# Designing a minibinder against a Bacillota dehydratase

This site poses a problem of mixed chemistry. A strand of the target offers backbone groups that need hydrogen-bond partners, while the helix and loops nearby mingle greasy side chains with polar and charged ones. A binder must cover the greasy parts without stripping water from polar groups it cannot satisfy.

The target is a 3-hydroxyacyl-[acyl-carrier-protein] dehydratase from Bacillota, or possibly one domain of it, and the binder has 84 residues.

Target sequence: MTETGRVIGFTELKEKYLPQRYPLLLLDRVTGFVPNEWIEATKAVTGNSPELVGHFPERAILPGSALMQSFSQLGIVFFKITNGALAEDEITVVSSFKIRLTTPIPPGEILTLRLEARRFSRGVGVFRGHCGMNGKIVAHASLTIAKAKLDSFVGIPW

Starting binder: MIRVKITKSQLPDPLYIALQAFKDIFPLDPGKFELELTFEPSDEKSYDEDGKELPSFDVPGRFIYIDDDGNEVTKEETALFELQ

A model of the two together, with the target as the first chain:
Amino acid sequence: MTETGRVIGFTELKEKYLPQRYPLLLLDRVTGFVPNEWIEATKAVTGNSPELVGHFPERAILPGSALMQSFSQLGIVFFKITNGALAEDEITVVSSFKIRLTTPIPPGEILTLRLEARRFSRGVGVFRGHCGMNGKIVAHASLTIAKAKLDSFVGIPW
Amino acid sequence: MIRVKITKSQLPDPLYIALQAFKDIFPLDPGKFELELTFEPSDEKSYDEDGKELPSFDVPGRFIYIDDDGNEVTKEETALFELQ
């Protein structure tokens, strides 16, 4: 299952795959992958996280927006693993994102995020996936990631 | 419609920028909702200080949740991203 994919720890995610930094880097590690097919990662939800500040004093729950960003970041890693590193003048862009969150996520949980490829080409990845918590699915996501030139963001086909 | 000015350095994370733009309109605080965002080219134009045309993007958002009375509510709003 993970025979071709390996664990990618937090330091490697930060240094090699993702441009986001604290407090916007929202994945802990990739636990397995098969290029062009699927990727899985974990995210620990801690009560000390900046994303929980003020959300909510009476009942702490992970904001849905944080989960959306974690899926987007996993999609970026998946794109790069499958298609290789970006050139210095290239970026990845999320061109669409859909999420359905069905269960509140309290601090203390370890989430498993999984994305599966629906379509993968050199410039575009179409992914679907879900978030697991305690053996149950608590969210579904779909997203499309496209590669574009940094200096010609306008070069994205419109 | 919400107008959002973005820079090249912000392009790697357009989802975060969109979520900040919608935070006061879409109640993303509930633990249960559905949200769809799309990033599309815009017919609207923006211009730099010299009057040179810059690209723009529409970000239509569709948000669905169940209110306190058990009714399904749909909210829609579009953000316009103007590259600077």

Every structure and binding effect here comes from computation, not from experiment. Each step makes one or more swaps in the parent, the best design so far, and is compared with it.

## The first helix and the loops

Q: What happens when the starting binder takes p.Leu15Phe, p.Lys32Asp and p.Phe39Ile together?

A: Predicted binding is about the same, so the parent stays. In the binder's first helix, Leu15 lies against the target's Met68 and Phe97, whereas Phe15 runs along target residues Val94 to Phe97. Loop residue 32 trades contact with the target's Thr102 for a salt bridge to its Arg100. Loop residue 39 keeps its backbone hydrogen bond and packing with the target's Ser95. Gains and losses could be cancelling, but this step cannot separate them.

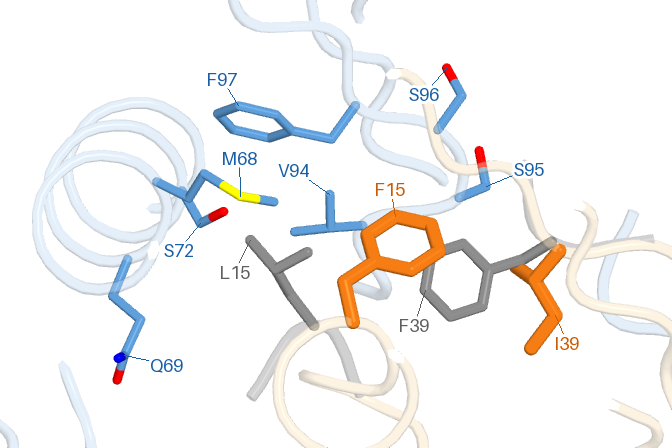
The swaps p.Leu15Phe and p.Phe39Ile, with old side chains gray, new ones orange, and target residues including Met68, Ser95 and Phe97 blue. Each close-up shows one of several predicted models, with close polar atoms joined by dashes; only those that persist from model to model count as bonds in the text.

Q: What does the loop swap p.Asp50Asn do?

A: It scores level with the parent and is not kept. Neither side chain makes steady contact with the target, which probably explains why removing the charge matters little. Elsewhere, the binder's Asp29 stops resting on the target's Phe56.

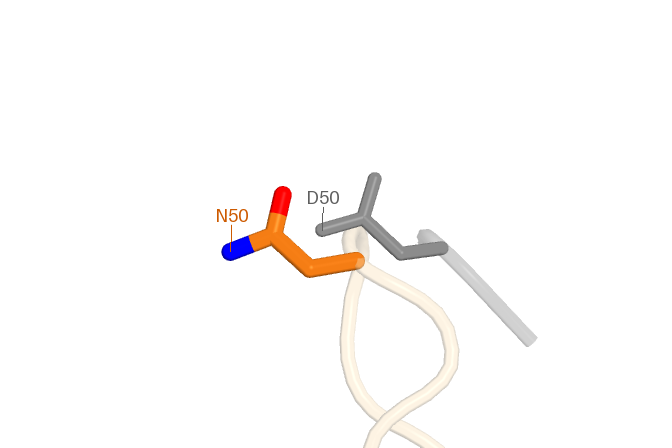
The swap p.Asp50Asn, with no target residue near enough to draw.

Q: How does p.Leu15Phe fare alone?

A: Predicted affinity is essentially unchanged, and Leu15 remains. The ring keeps leucine's contacts with the target's Met68 and Phe97 and also reaches Val94. This greasy patch seems to have room for a larger side chain without rewarding it.

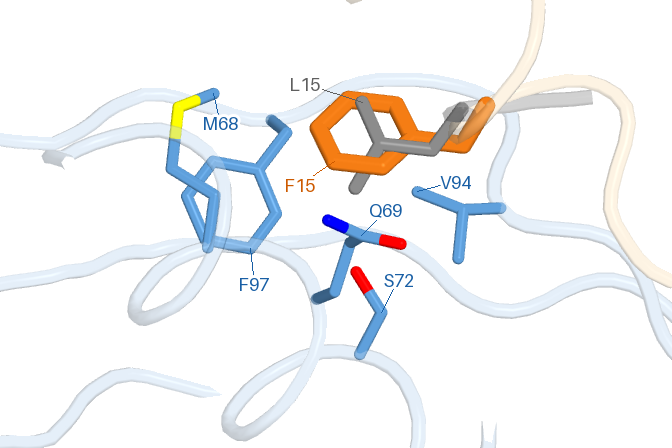
The swap p.Leu15Phe beside the target's Met68, Val94 and Phe97.

Q: And the loop swap p.Leu28Phe?

A: The variant scores about the same, leaving the parent in place. Leu28 only grazes the target's Gly64, and Phe28 only brushes its His55. Neither buries much target surface, so there is presumably little to gain or lose.

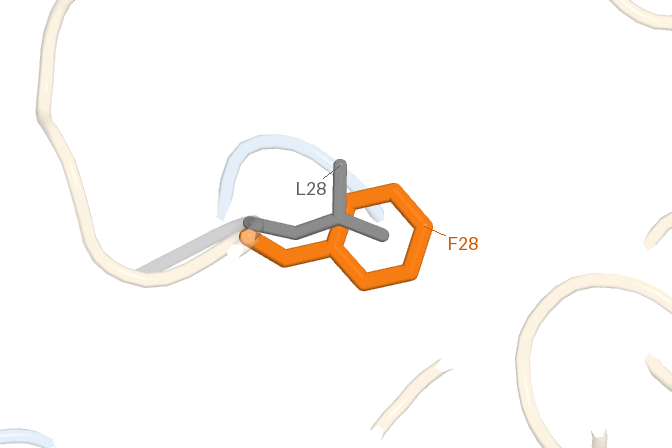
The swap p.Leu28Phe, with no target residue within drawing range.

Q: What comes of p.Leu15Ile in the first helix?

A: Predicted binding holds steady, and the swap is set aside. Isoleucine meets the target's Met68 and Phe97 as leucine does, while the binder's Asp13 and Pro14 settle against the target's Gln20 and Val94, respectively. With Leu, Phe and Ile faring alike, position 15 appears tolerant of different hydrophobic shapes.

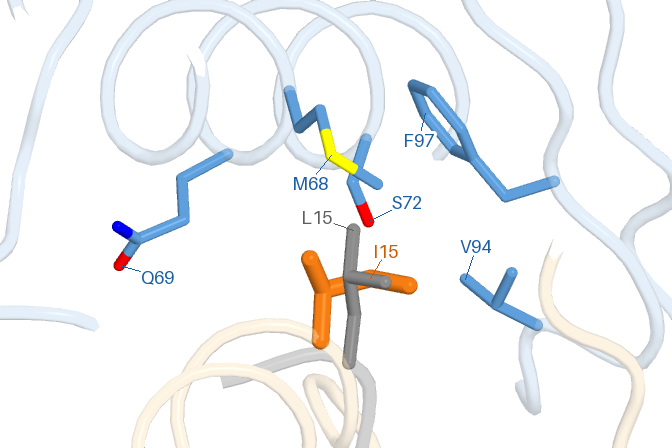
The swap p.Leu15Ile near the target's Met68, Val94 and Phe97.

## The binder's loop aspartates

Q: What is the effect of p.Asp29Gln?

A: It is predicted to impair binding and is dropped. The binder's Asp29 hydrogen-bonds to the target's His55 and lies against both His55 and Phe56. With glutamine, the binder can no longer be placed reliably, so its new contacts are unknown. A longer, neutral side chain may suit the histidine less well than a short carboxylate does.

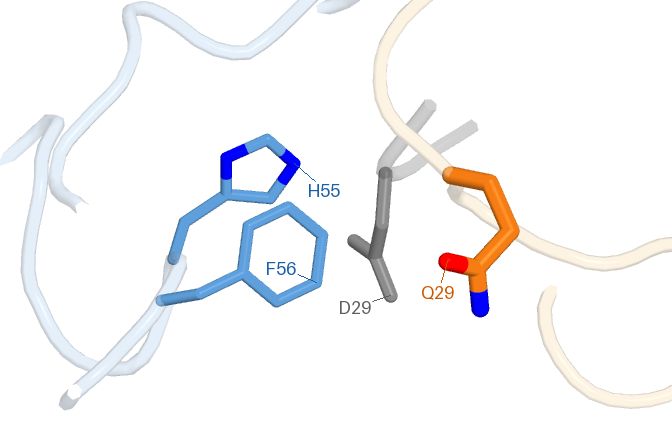
The swap p.Asp29Gln with the target's His55 and Phe56.

Q: What about p.Asp13Ser, just before the first helix?

A: Predicted affinity is lower, so Asp13 stays. It makes only glancing contact with the target's Gln20 and Gln69, and the serine variant has no dependable pose. Such faint contacts hardly explain the loss. Serine may be too short to reach these amides, or the aspartate may help steady the start of the helix.

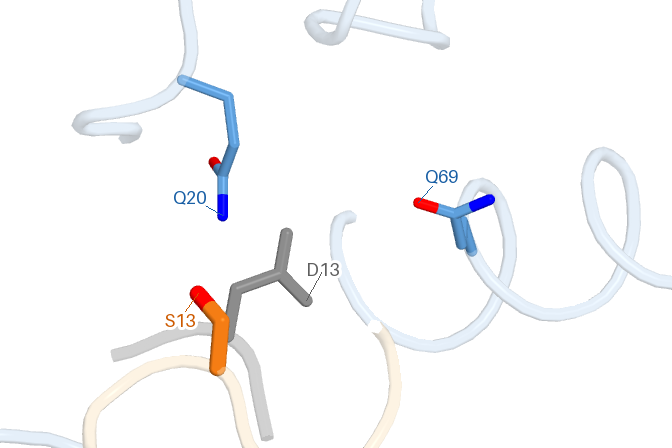
The swap p.Asp13Ser with the target's Gln20 and Gln69.

## Around the target's Ser95 and Trp158

Q: What does p.Phe57Leu, in the binder's third strand, change?

A: Predicted binding is much as before, and the parent is retained. Phe57 rests against the target's Phe153 and Trp158, while leucine reaches only Trp158. A smaller hydrophobic group evidently suffices here.

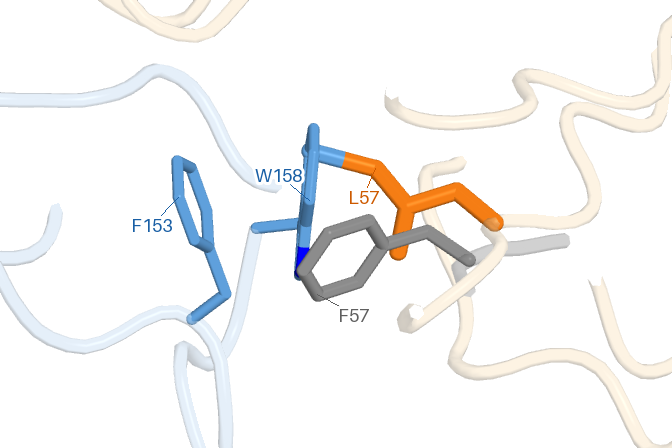
The swap p.Phe57Leu next to the target's Phe153 and Trp158.

Q: How do p.Leu37Ser, p.Pro41Tyr and p.Phe57Trp fare together?

A: The trio scores far below the parent and is discarded. In the parent, Leu37 of the binder's second strand forms a backbone hydrogen bond with the target's Phe97, and both Pro41, in the following loop, and Phe57 lean on the target's Trp158. The variant's placement is too uncertain to read. Serine might weaken the strand, or the larger rings might crowd Trp158, but no single swap can be blamed.

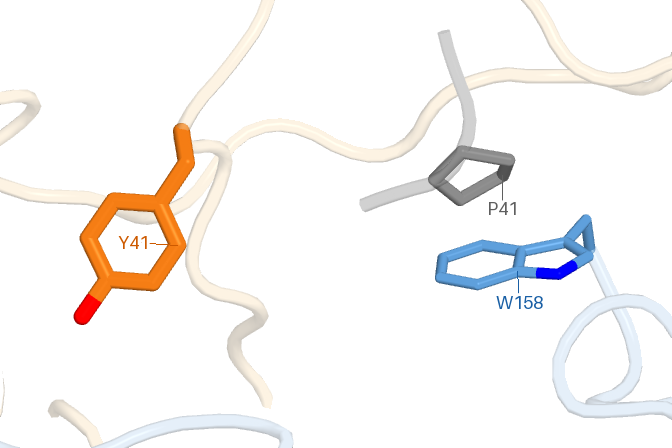
The swap p.Pro41Tyr near the target's Trp158, with the variant laid onto the parent's pose.

Q: What follows from p.Phe39Glu?

A: Predicted binding is far weaker, and the swap is rejected. The binder's Phe39, just past the second strand, covers the target's Ser95 and shares a backbone hydrogen bond with it. No trustworthy pose emerges for the glutamate variant. Glutamate could make the same backbone bond, so the likelier trouble is its side chain: a charge is costly to shield from water.

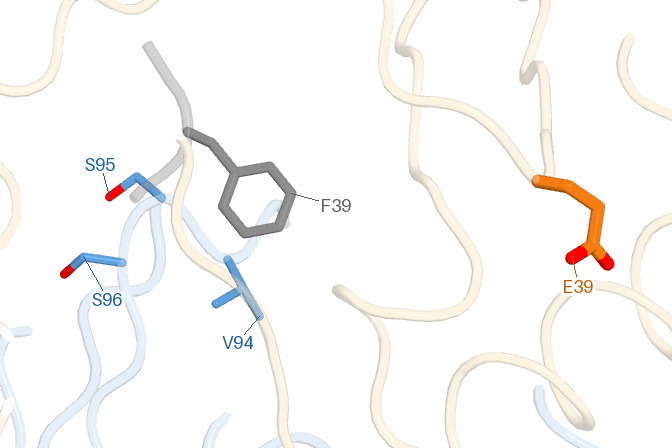
The swap p.Phe39Glu by the target's Val94, Ser95 and Ser96, with the variant superposed on the parent's pose.

Q: What follows from p.Phe39Ile alone?

A: It is predicted to improve binding, and this variant becomes the parent. Ile39 keeps both the backbone bond and the packing with the target's Ser95, and adds contact with its Trp158. The binder's Leu15 shifts from the target's Met68 to Val94 and Ser96, and its Leu35 gains the target's Ile99. Meanwhile the binder's Tyr16 and Leu19 lose the target's Leu24 and Met68, respectively.

Isoleucine is nonpolar and favors an extended backbone, which plausibly suits this end of the strand pairing. The same swap brought no net gain in the first step, so its companions there may have masked the benefit.

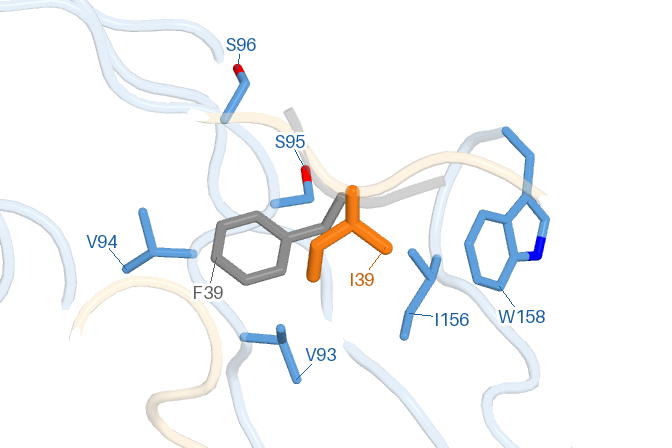
The swap p.Phe39Ile among target residues including Val94, Ser95 and Trp158.

## Both ends of the paired strand

Q: What do p.Leu28Phe, p.Phe33Tyr and p.Phe57Tyr do as a group?

A: Predicted affinity is far lower, and none is carried forward. In the parent, Phe33 of the second strand nestles against the target's Gly64 and Leu101 and bonds to the Leu101 backbone. Leu28 skims the target's His55, and Phe57 meets its Phe153 and Trp158. The variant cannot be positioned with confidence.

Since p.Leu28Phe was neutral in the earlier parent, suspicion falls on the tyrosines, which would bring hydroxyls to nonpolar surfaces. Neither is tested alone.

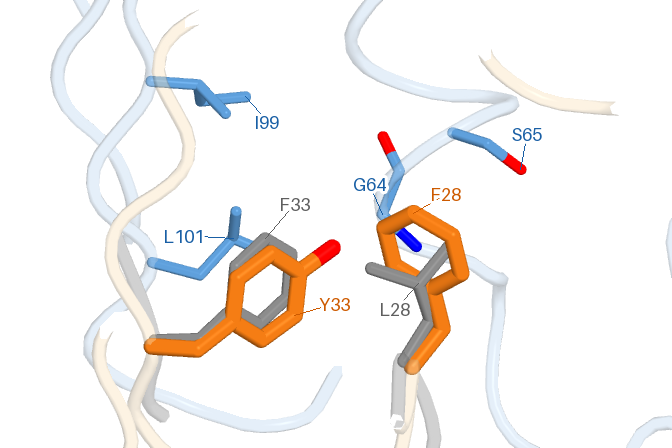
The swaps p.Phe33Tyr and p.Leu28Phe with the target's Gly64, Ser65, Ile99 and Leu101.

Q: What is the result of the loop swap p.Glu40Trp?

A: This variant scores far below the parent, so Glu40 stays. Glutamate merely brushes the target's Trp158, whereas tryptophan lies against it. Elsewhere, the binder's Leu15, Leu35 and Leu37 lose the target's Ser96, Ile99 and Met68, respectively. The binder's Tyr16 regains the target's Leu24, and its Leu19 and Leu35 pick up Met68. The bulky ring may tilt the binder out of a better fit, though these exchanges do not clearly account for so large a drop.

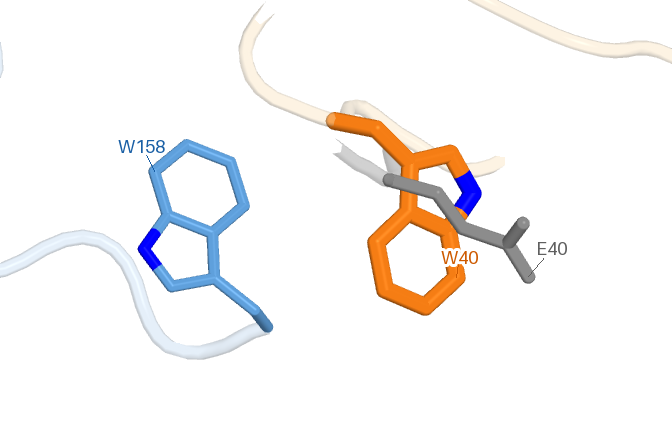
The swap p.Glu40Trp beside the target's Trp158.

## The rim of the interface

Q: How does the loop swap p.Pro30Ile turn out?

A: Predicted binding is stronger, making this the new parent. Pro30 has no steady target contact, and Ile30 only just reaches the target's Leu101. However, the binder's Leu28 gains a backbone hydrogen bond with the target's Gly64, and its Leu19 returns to the target's Met68. The benefit may be indirect, with the loop settling differently once proline's ring no longer constrains it.

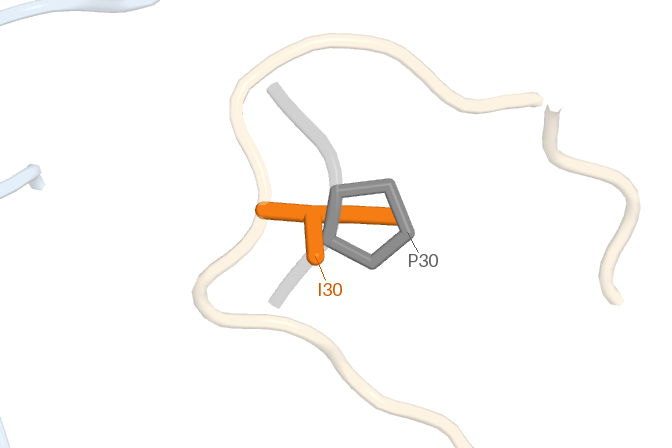
The swap p.Pro30Ile, with no target residue close enough to show.

Q: What happens with p.Pro14Val, p.Ser56Val and p.Glu77Gly?

A: Together they are predicted to improve binding, and all are kept. Pro14, in the first helix, rests on the target's Val93, and Ser56, in the third strand, grazes its Phe153. Neither valine keeps a steady contact, and position 77, in the fourth strand, has none before or after.

The gains appear elsewhere: the binder's Pro12 meets the target's Pro19, its Asp13 hydrogen-bonds to the target's Gln69, and its Leu15 recovers the target's Met68. This suggests a reseated first helix, but no individual swap can take the credit.

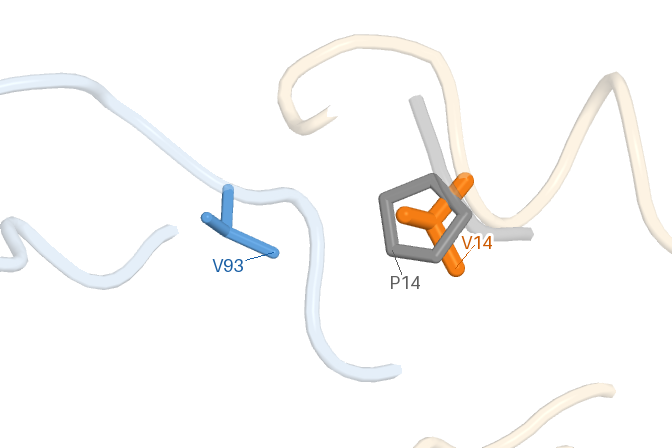
The swap p.Pro14Val near the target's Val93.

## The whole interface

That last variant is the best overall. It carries p.Pro14Val, p.Pro30Ile, p.Phe39Ile, p.Ser56Val and p.Glu77Gly, scores far above the starting binder, and has a confidently modelled interface.

Final binder: MIRVKITKSQLPDVLYIALQAFKDIFPLDIGKFELELTIEPSDEKSYDEDGKELPVFDVPGRFIYIDDDGNEVTKEGTALFELQ

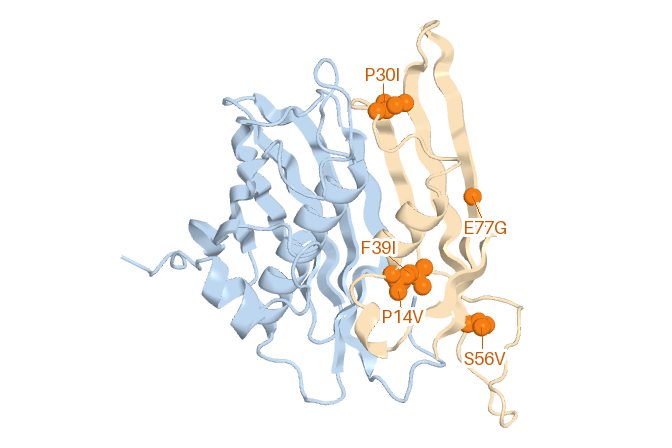
The final complex, with the target pale blue, the binder pale orange and side chains that differ from the start as orange spheres.

The predictions favor a binder whose Phe33, Leu35, Leu37 and Ile39 pair, backbone to backbone, with the target's Leu101, Ile99, Phe97 and Ser95. All have nonpolar side chains, and isoleucine is the best tried at 39. Binder positions 15 and 57 accept more than one hydrophobic shape, the former over the target's Met68 and Phe97, the latter by its Trp158.

Polar groups border this core. The binder's Asp13 hydrogen-bonds to the target's Gln20 and Gln69, while its Lys8 and Glu34, both untested, form salt bridges with the target's Asp151 and Lys98. Aspartate is also preferred to glutamine at binder position 29, although it is not among the final steady contacts.

On the binder, the predictions argue against glutamate at 39, tryptophan at 40 and serine at 13. Less firmly, they caution against combinations that make the paired strand more polar or put larger rings near the target's Trp158.